# Refining an antibody Fv against a NIL domain-containing protein

A phenylalanine on one of the target's strands marks this site, offering an aromatic surface amid many charged side chains. The target is a NIL domain-containing protein, and the binder is an antibody Fv.

Target sequence: MRYEIRVEGHLSEALIEVFPELDHVTVPGQTLLFGYVVDEAHLYGLLARCQSLGLRILEMRQVPE

Starting Fv: VH: QVQLVQSGAEVKKPGSSVKVSCKASGGTFSSRVFSWVRQAPGQGLEWMGWIYSTEGTTNYAQKFQGRVIITADESSNTAYMELNSLKSEDTAVYYCAKKSFYLNSSGRPINVDGLAIWGQGTMVTVSS VL: DIVLTQTPLSLPVSLGDQASISCRSSQSPVDSNGVNSVHWYLQKPGQSPKLLIYKVSKRFSGVPDRFSGSGSGTDFTLKISRVEAEDLGVYFCSQYQEYDRYTFGAGTKLELK

In silico complex, binder last:
């Protein structure tokens, strides 16, 4: 399943490397992380990484294949 | 393997527009970002912009801002690059390219952050 | 925008030589955000570019171990330990900047003496 996570701010390359399974794009004031999520444990692990890094999640959604 | 197949070569007059297509097929571990890069004869590579096809978000190189329009059709997994007000210096091969993902030894997808997948290129010639 | 300066622009070699290609980024290391997504491509005559090295030093799938990348800050290097005929062509470095925009160096042509 594909997911998109929108976070506030521009993530440094070091922070982006915490999400090696995701692609990203940077827009004014935000970073979008997106890619395949293999199961619910993977999804919750992504959210836990965001929380542990202090990232402010603005939106998370499942996107079409 | 993901493949990118581009539309055929075009000959255009100055002042006109060109729209090049790039269809992605195969593979499940490719980026939803299409990048466009051109190369004038005997010259280096010049990044033009990208589109995140899922959301339609674009980013254009400053040189092309105002002349380039990049779009995508998510249902057909196809991106388009339109370049307007063509001049003779726009004669080039136009490539689309994408990042890819590979499975590591543990079976987890890893983003290859470089442009790993390239189309075959589309020659656009602008002449009177 | 970031400017990538490649040196040399032309590198004549004999087969079996070591080769070294430099890529220097104009962005200062004052901001640690700027410089660790440097990639290297080879374009052989009549072909699309092919990714060799990504994220400074990681070899792309199928790239022989005679290719290595290194560097930090603003200075990056691609090395070929023993040049083979299939390695001839033009080498480009690339880097992205704010908003994931890409820049390419002007290229280094690796050619026989």
């Amino acid at each position: 399943m594909r997911y998109e996570i929108r976070v506030e701010g521009h993530l440094s390359e070091a922070l982006i490397e915490v999400f090696p399974e995701l692609d990203h794009v940077t827009v004014p004031g935000q970073t979008l992380l997106f890619g395949y999520v293999v199961d619910e444990a993977h999804l919750y692990g992504l959210l836990a990484r965001c929380q542990s890094l202090g990232l402010r999640i603005l939106e998370m959604r499942q996107v079409p294949e | 393997q993901v493949q990118l197949v581009q539309s055929g070569a075009e000959v255009k007059k100055p002042g006109s527009s060109v729209k090049v297509s790039c269809k992605a097929s195969g593979g499940t571990f490719s980026s939803r970002v299409f990048s466009w890069v051109r190369q004038a004869p005997g010259q280096g590579l010049e990044w033009m912009g990208w589109i995140y096809s899922t959301e339609g978000t674009t980013n254009y190189a400053q040189k092309f801002q105002g002349r380039v329009i990049i779009t995508a059709d998510e249902s057909s997994n196809t991106a388009y690059m339109e370049l307007n007000s063509l001049k003779s210096e726009d004669t080039a091969v136009y490539y689309c390219a994408k990042k890819s993902f590979y499975l590591n030894s543990s079976g987890r997808p890893i983003n290859v952050d470089g442009l790993a997948i390239w189309g075959q290129g589309t020659m656009v010639t602008v002449s009177s | 925008d970031i400017v990538l300066t490649q040196t040399p622009l032309s590198l004549p070699v004999s087969l079996g030589d070591q080769a070294s290609i430099s890529c220097r980024s104009s962005q200062s290391p004052v901001d640690s955000n700027g410089v660790n997504s440097v990639h290297w491509y080879l374009q052989k005559p009549g072909q699309s570019p092919k990714l060799l090295i990504y994220k400074v030093s990681k070899r792309f799938s199928g790239v022989p171990d005679r290719f290595s990348g290194s560097g930090s800050g603003t200075d990056f290097t691609l090395k070929i330990s023993r040049v083979e005929a299939e390695d001839l062509g033009v080498y480009f470095c690339s880097q992205y900047q704010e908003y994931d925009r890409y820049t390419f160096g002007a290229g280094t042509k690796l050619e026989l003496k």

That phenylalanine, Phe34, began in contact with VH Val33 and VH Tyr52. Binder residues are labelled VH or VL, unlabelled residues belong to the target, and numbering is sequential along each chain, not Kabat. All structures and binding changes here were computed from predicted interfaces, not measured. Each round was built on the current lead and compared with it.

## Round 1: VH E55R + N111V

VH E55R + N111V was predicted to boost binding greatly and became the current lead. In CDR-H2, VH Glu55 had paired with Arg6 but sat near the like-charged Glu4. Arginine formed salt bridges with Glu4 and Glu59 and packed against Leu32, probably a better match despite nearby Arg6 and Arg61.

In CDR-H3, VH Val111 kept the backbone hydrogen bond to Pro20, gave up one to Leu22, and packed against Leu22 and Asp23. VH Arg108 also gained a salt bridge with Glu21. Neither change can take sole credit.

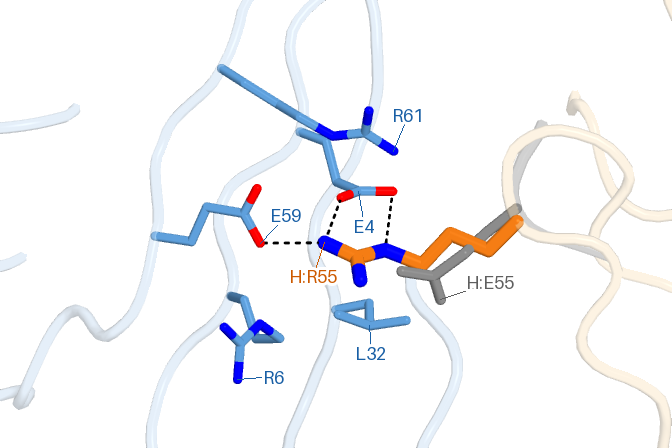
VH E55R near Glu4, Arg6 and Glu59, with the old side chain gray, the new one orange and target residues blue. In every panel, a dashed line is a polar contact in that particular model; the text goes by what most predictions agree on, which may be fewer bonds.

## Round 2: VH G107E + P109F

The calculation strongly disfavored VH G107E + P109F. In CDR-H3, VH Gly107 had grazed Val38, and VH Pro109 had rested on Tyr36. The variant could not be placed reliably, so its contacts are unknown. Glycine and proline both shape the backbone, and replacing them may have distorted the loop.

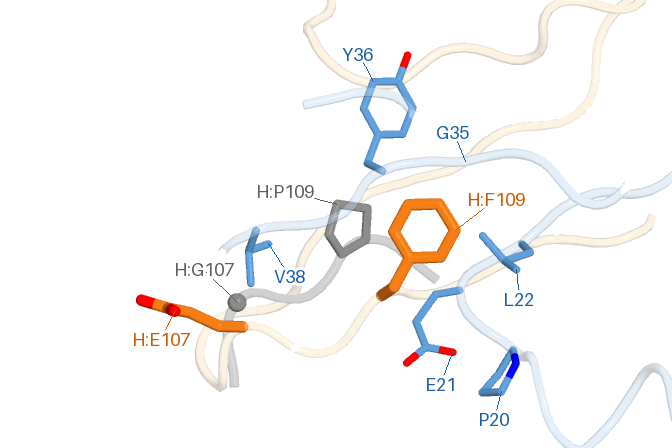
VH G107E + P109F overlaid on the earlier pose, near Glu21, Tyr36 and Val38.

## Round 3: VH L103R

Predicted affinity was essentially unchanged by VH L103R, which was not kept. This CDR-H3 leucine had no consistent target contact, and arginine only brushed Val38, suggesting a peripheral position.

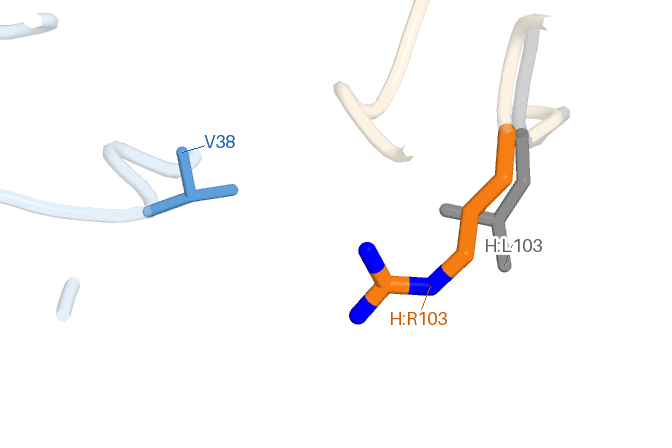
VH L103R beside Val38.

## Round 4: VH R55D + VL D100N

With VH R55D + VL D100N, predicted affinity decreased sharply, and no dependable binding pose emerged. Aspartate would put negative charge where VH Arg55 had paired with Glu4 and Glu59. Asparagine would neutralize VL Asp100, which had hydrogen-bonded to His24 and Thr26 from CDR-L3. Either could have been costly.

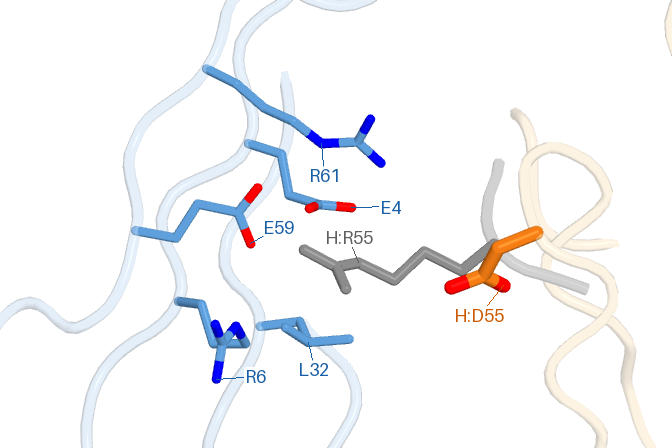
VH R55D overlaid on the earlier pose, near Glu4, Arg6 and Glu59.

## Round 5: VH S30M + R108Y

VH S30M + R108Y was predicted to diminish binding severely, leaving the pose uncertain. VH Ser30 in CDR-H1 had bonded to Tyr36 through its backbone, which methionine could in principle still do. VH Arg108 had paired with Glu21 and packed against His42. Tyrosine cannot make that salt bridge, but the responsible change was not isolated.

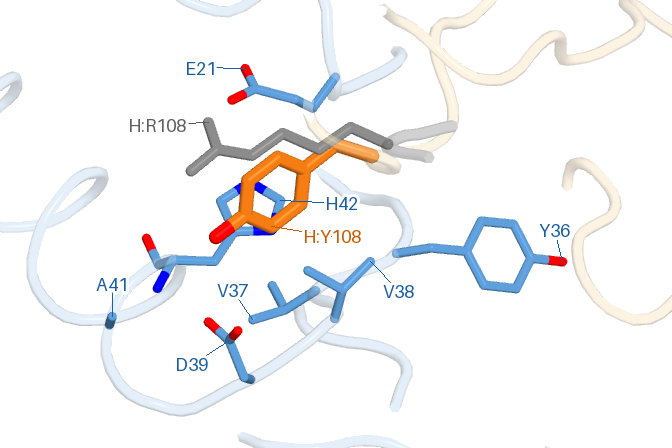
VH R108Y overlaid on the earlier pose, near Glu21, Val38 and His42.

## Round 6: VH I110H + VL K55R

The pair VH I110H + VL K55R was heavily disfavored by the calculation and yielded no trustworthy complex. VH Ile110 had packed against Pro20 and Glu21, where a polar ring may fit poorly. In CDR-L2, VL Lys55 had formed a salt bridge with Glu17; arginine preserves the charge but alters its reach and geometry.

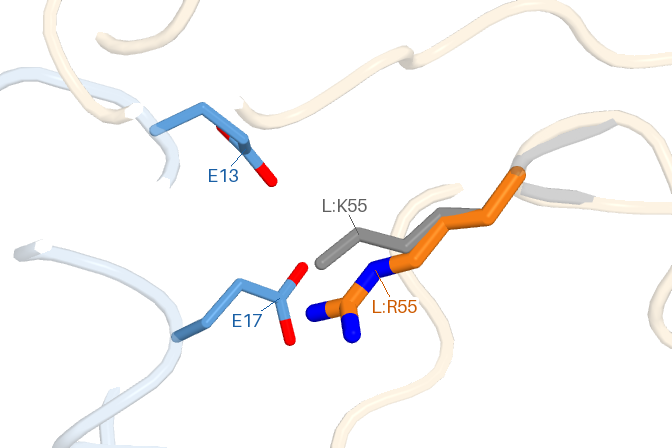
VL K55R overlaid on the earlier pose, near Glu13 and Glu17.

## Round 7: VH V33F

On its own, VH V33F caused a large decrease in predicted affinity. The CDR-H1 valine had sat against Phe34, and the variant had no convincing pose. There was probably too little room for another ring.

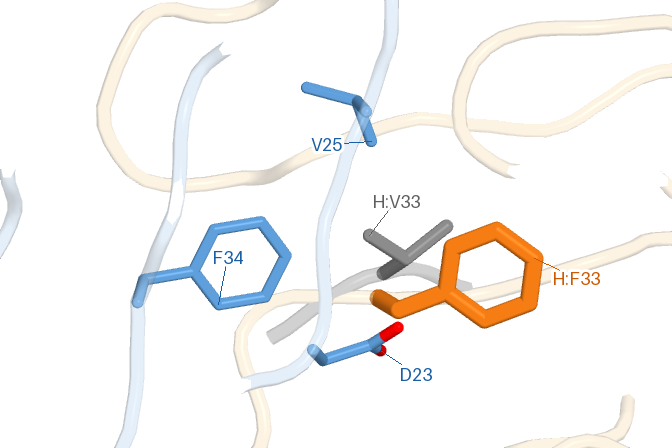
VH V33F overlaid on the earlier pose, near Asp23, Val25 and Phe34.

## Round 8: VH F101L + VL Y99D

Predicted binding fell steeply with VH F101L + VL Y99D, and the variant's placement was unresolved. VH Phe101 had lain against Gly35 and Tyr36, and VL Tyr99 against His10 and Thr26. Removing both CDR3 rings plausibly cost packing surface, while adding negative charge near an acidic target.

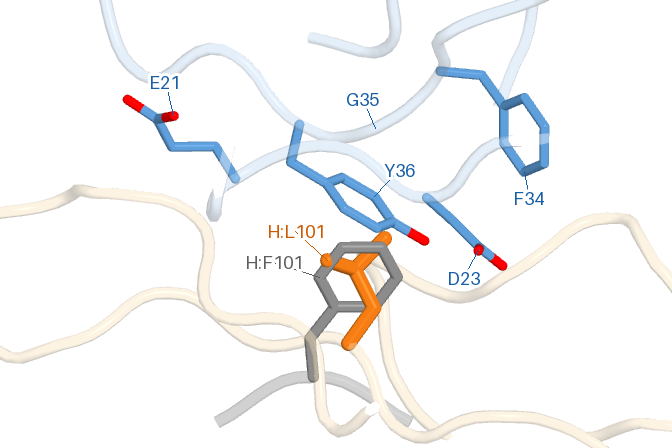
VH F101L overlaid on the earlier pose, near Phe34, Gly35 and Tyr36.

## Round 9: VH T57I

The calculation favored VH T57I, making it the current lead. The CDR-H2 threonine had scarcely reached Val27, whereas isoleucine packed against it. A larger, nonpolar side chain probably suits that hydrophobic neighbor. VH Thr54 also gained a hydrogen bond to Arg2, though some contacts were lost, including VH Arg55 against Leu32.

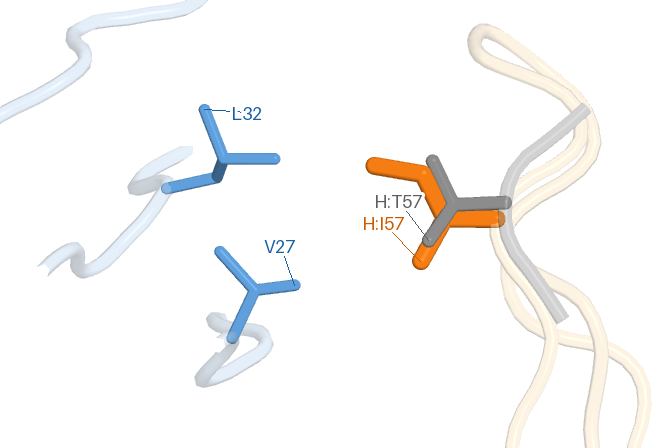
VH T57I beside Val27 and Leu32.

## Round 10: VH F29Y + S30D

Predicted affinity increased with VH F29Y + S30D, and both changes were carried forward. Like their predecessors, VH Tyr29 packed against Tyr36 and VH Asp30 bonded to it through the backbone, so these contacts do not explain the gain. The benefit may have been indirect: VH Ser31 settled against Asp23 and Phe34, and VL Tyr96 gained a hydrogen bond to His24.

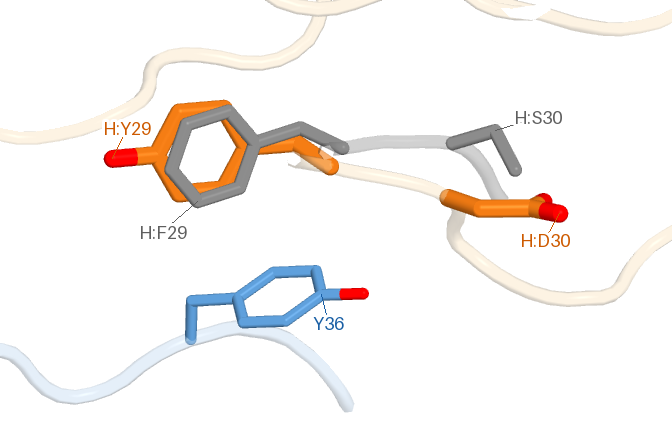
VH F29Y + S30D beside Tyr36.

## Round 11: VH Y29N + Y52W

VH Y29N + Y52W was predicted to diminish binding substantially. VH Asn29 made only glancing contact with Tyr36, which also lost its contacts with VH Asp30 and VH Phe101. In CDR-H2, VH Trp52 kept the packing against Glu4, Val25, Leu32 and Phe34 but lost tyrosine's hydrogen bond to Glu4. Both changes may have contributed.

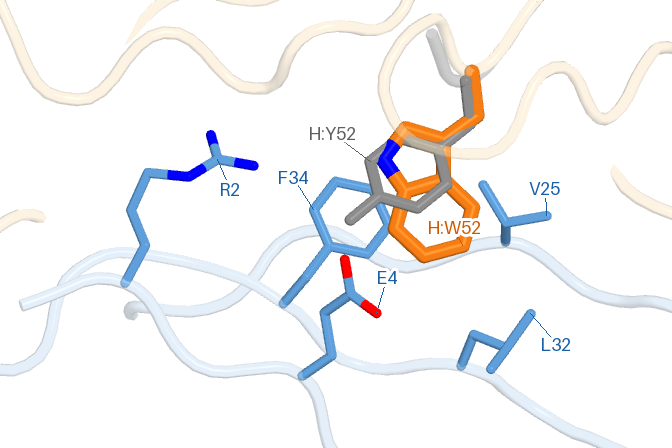
VH Y52W among Glu4, Val25, Leu32 and Phe34.

## Round 12: VH V111N + VL K55S

The combination VH V111N + VL K55S was disfavored by the calculation. The restored VH Asn111 kept the backbone bond to Pro20 but lacked valine's packing against Leu22. VL Ser55, short and neutral, lost the salt bridge with Glu17. Either loss could account for the decline.

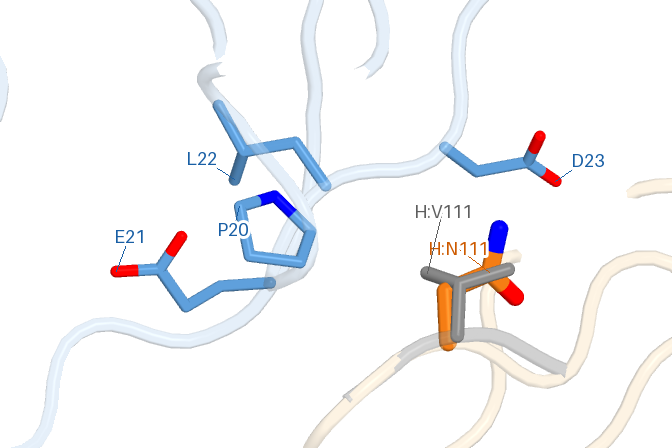
VH V111N beside Pro20, Leu22 and Asp23.

## Round 13: VH Y29F + I57T

Reverting with VH Y29F + I57T decreased predicted affinity. VH Phe29 still packed against Tyr36, while VH Thr57 fell back to a marginal contact with Val27. Together with round 9, this points toward the missing isoleucine, although the tyrosine may matter too.

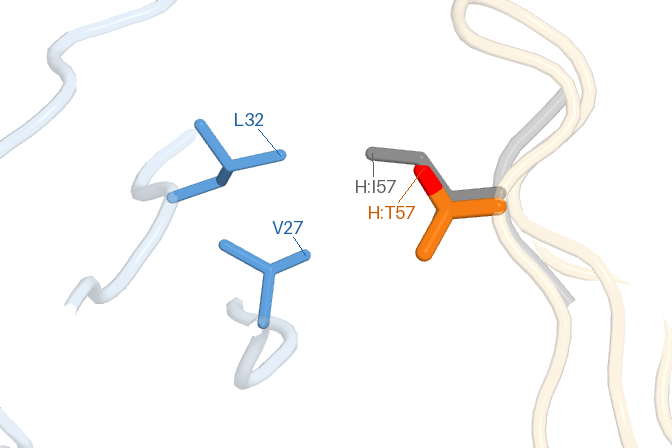
VH I57T beside Val27 and Leu32.

## Round 14: VH S31Y + R108T

VH S31Y + R108T left predicted binding about level, so the current lead stayed. VH Tyr31 traded serine's hydrogen bond to Asp23 for one to the Glu21 backbone and extended its packing to Leu22, Gly35 and Tyr36. VH Thr108 touched Glu21 without a salt bridge, and was no longer near the like-charged Arg49. Gains and losses may have cancelled; the arginine was evidently dispensable in this combination.

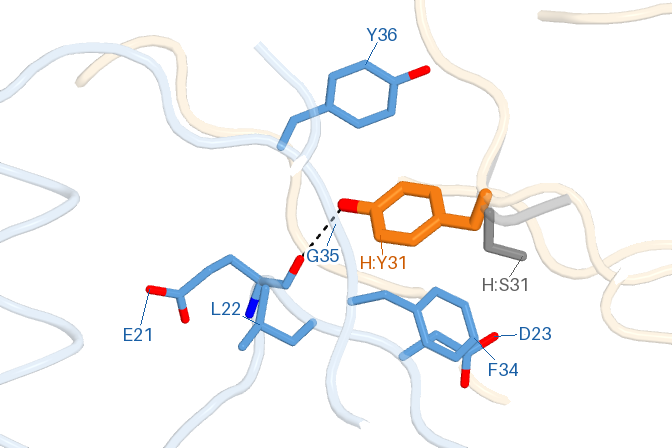
VH S31Y near Glu21, Asp23, Phe34 and Tyr36.

## Round 15: VH Y52L

The single change VH Y52L was predicted to diminish binding. Leucine retained contact with Phe34 but lost Val25, Leu32 and Glu4, hydrogen bond included. It was probably unable to span the patch that tyrosine covered.

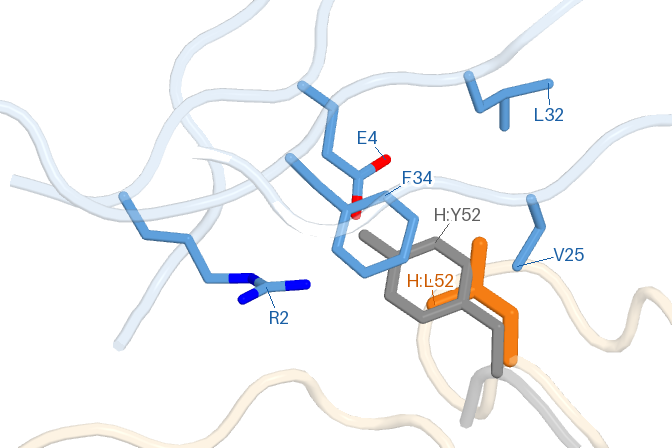
VH Y52L near Glu4, Val25, Leu32 and Phe34.

## Round 16: VH Y52H

For VH Y52H, the decrease in predicted affinity was large. Histidine still packed against Val25, Leu32 and Phe34 but missed Glu4, and VH Ser31 lost its hold on Asp23 and Phe34. Every replacement at VH position 52 lost the Glu4 hydrogen bond, suggesting that tyrosine's hydroxyl matters. The contacts do not fully explain why histidine fared worse than leucine, though burying a polar ring may be costly.

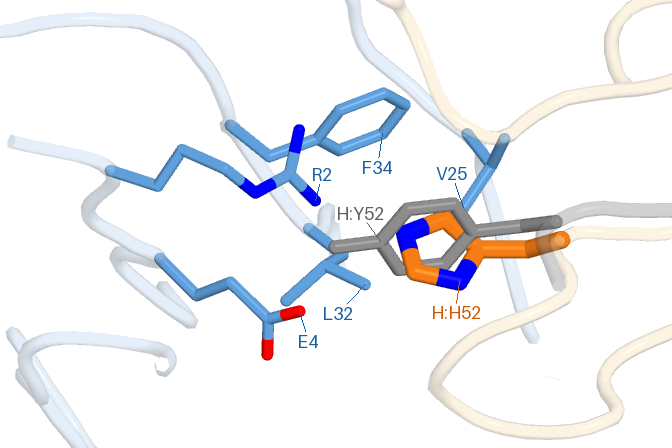
VH Y52H near Glu4, Val25, Leu32 and Phe34.

## The resulting design

The best design came from round 10 and carried VH F29Y + S30D + E55R + T57I + N111V. Its interface was modelled with confidence, and the calculation favored it far above the start.

Final Fv: VH: QVQLVQSGAEVKKPGSSVKVSCKASGGTYDSRVFSWVRQAPGQGLEWMGWIYSTRGITNYAQKFQGRVIITADESSNTAYMELNSLKSEDTAVYYCAKKSFYLNSSGRPIVVDGLAIWGQGTMVTVSS VL: DIVLTQTPLSLPVSLGDQASISCRSSQSPVDSNGVNSVHWYLQKPGQSPKLLIYKVSKRFSGVPDRFSGSGSGTDFTLKISRVEAEDLGVYFCSQYQEYDRYTFGAGTKLELK

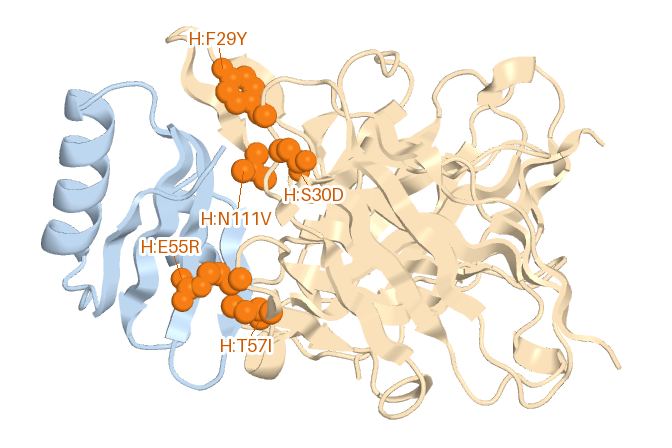
The final complex, with the target pale blue, the binder pale orange and side chains that differ from the start as orange spheres.

## What this target wants from a binder

The clearest predicted preferences, from single changes, lie on the strand surface around Phe34. They favor tyrosine at VH 52 to cover Val25, Leu32 and Phe34 while bonding to Glu4, compact valine at VH 33, and hydrophobic isoleucine at VH 57 against Val27.

Paired changes give less certain guidance. They favor arginine at VH 55 facing Glu4 and Glu59, lysine at VL 55 facing Glu17, and nonpolar side chains at VH 110 and 111 along Pro20 to Leu22. They also support rings at VH 29 and 101 against Tyr36 and at VL 99 against Thr26, with aspartate at VH 30 and at VL 100, the latter bonding to His24 and Thr26.

The predictions argue against bulk at VH 33, leucine or histidine at VH 52, acidic residues at VH 55, and replacing VH Gly107 and Pro109 together. They leave more freedom at VH 103, and at VH 31 and 108 when changed as a pair.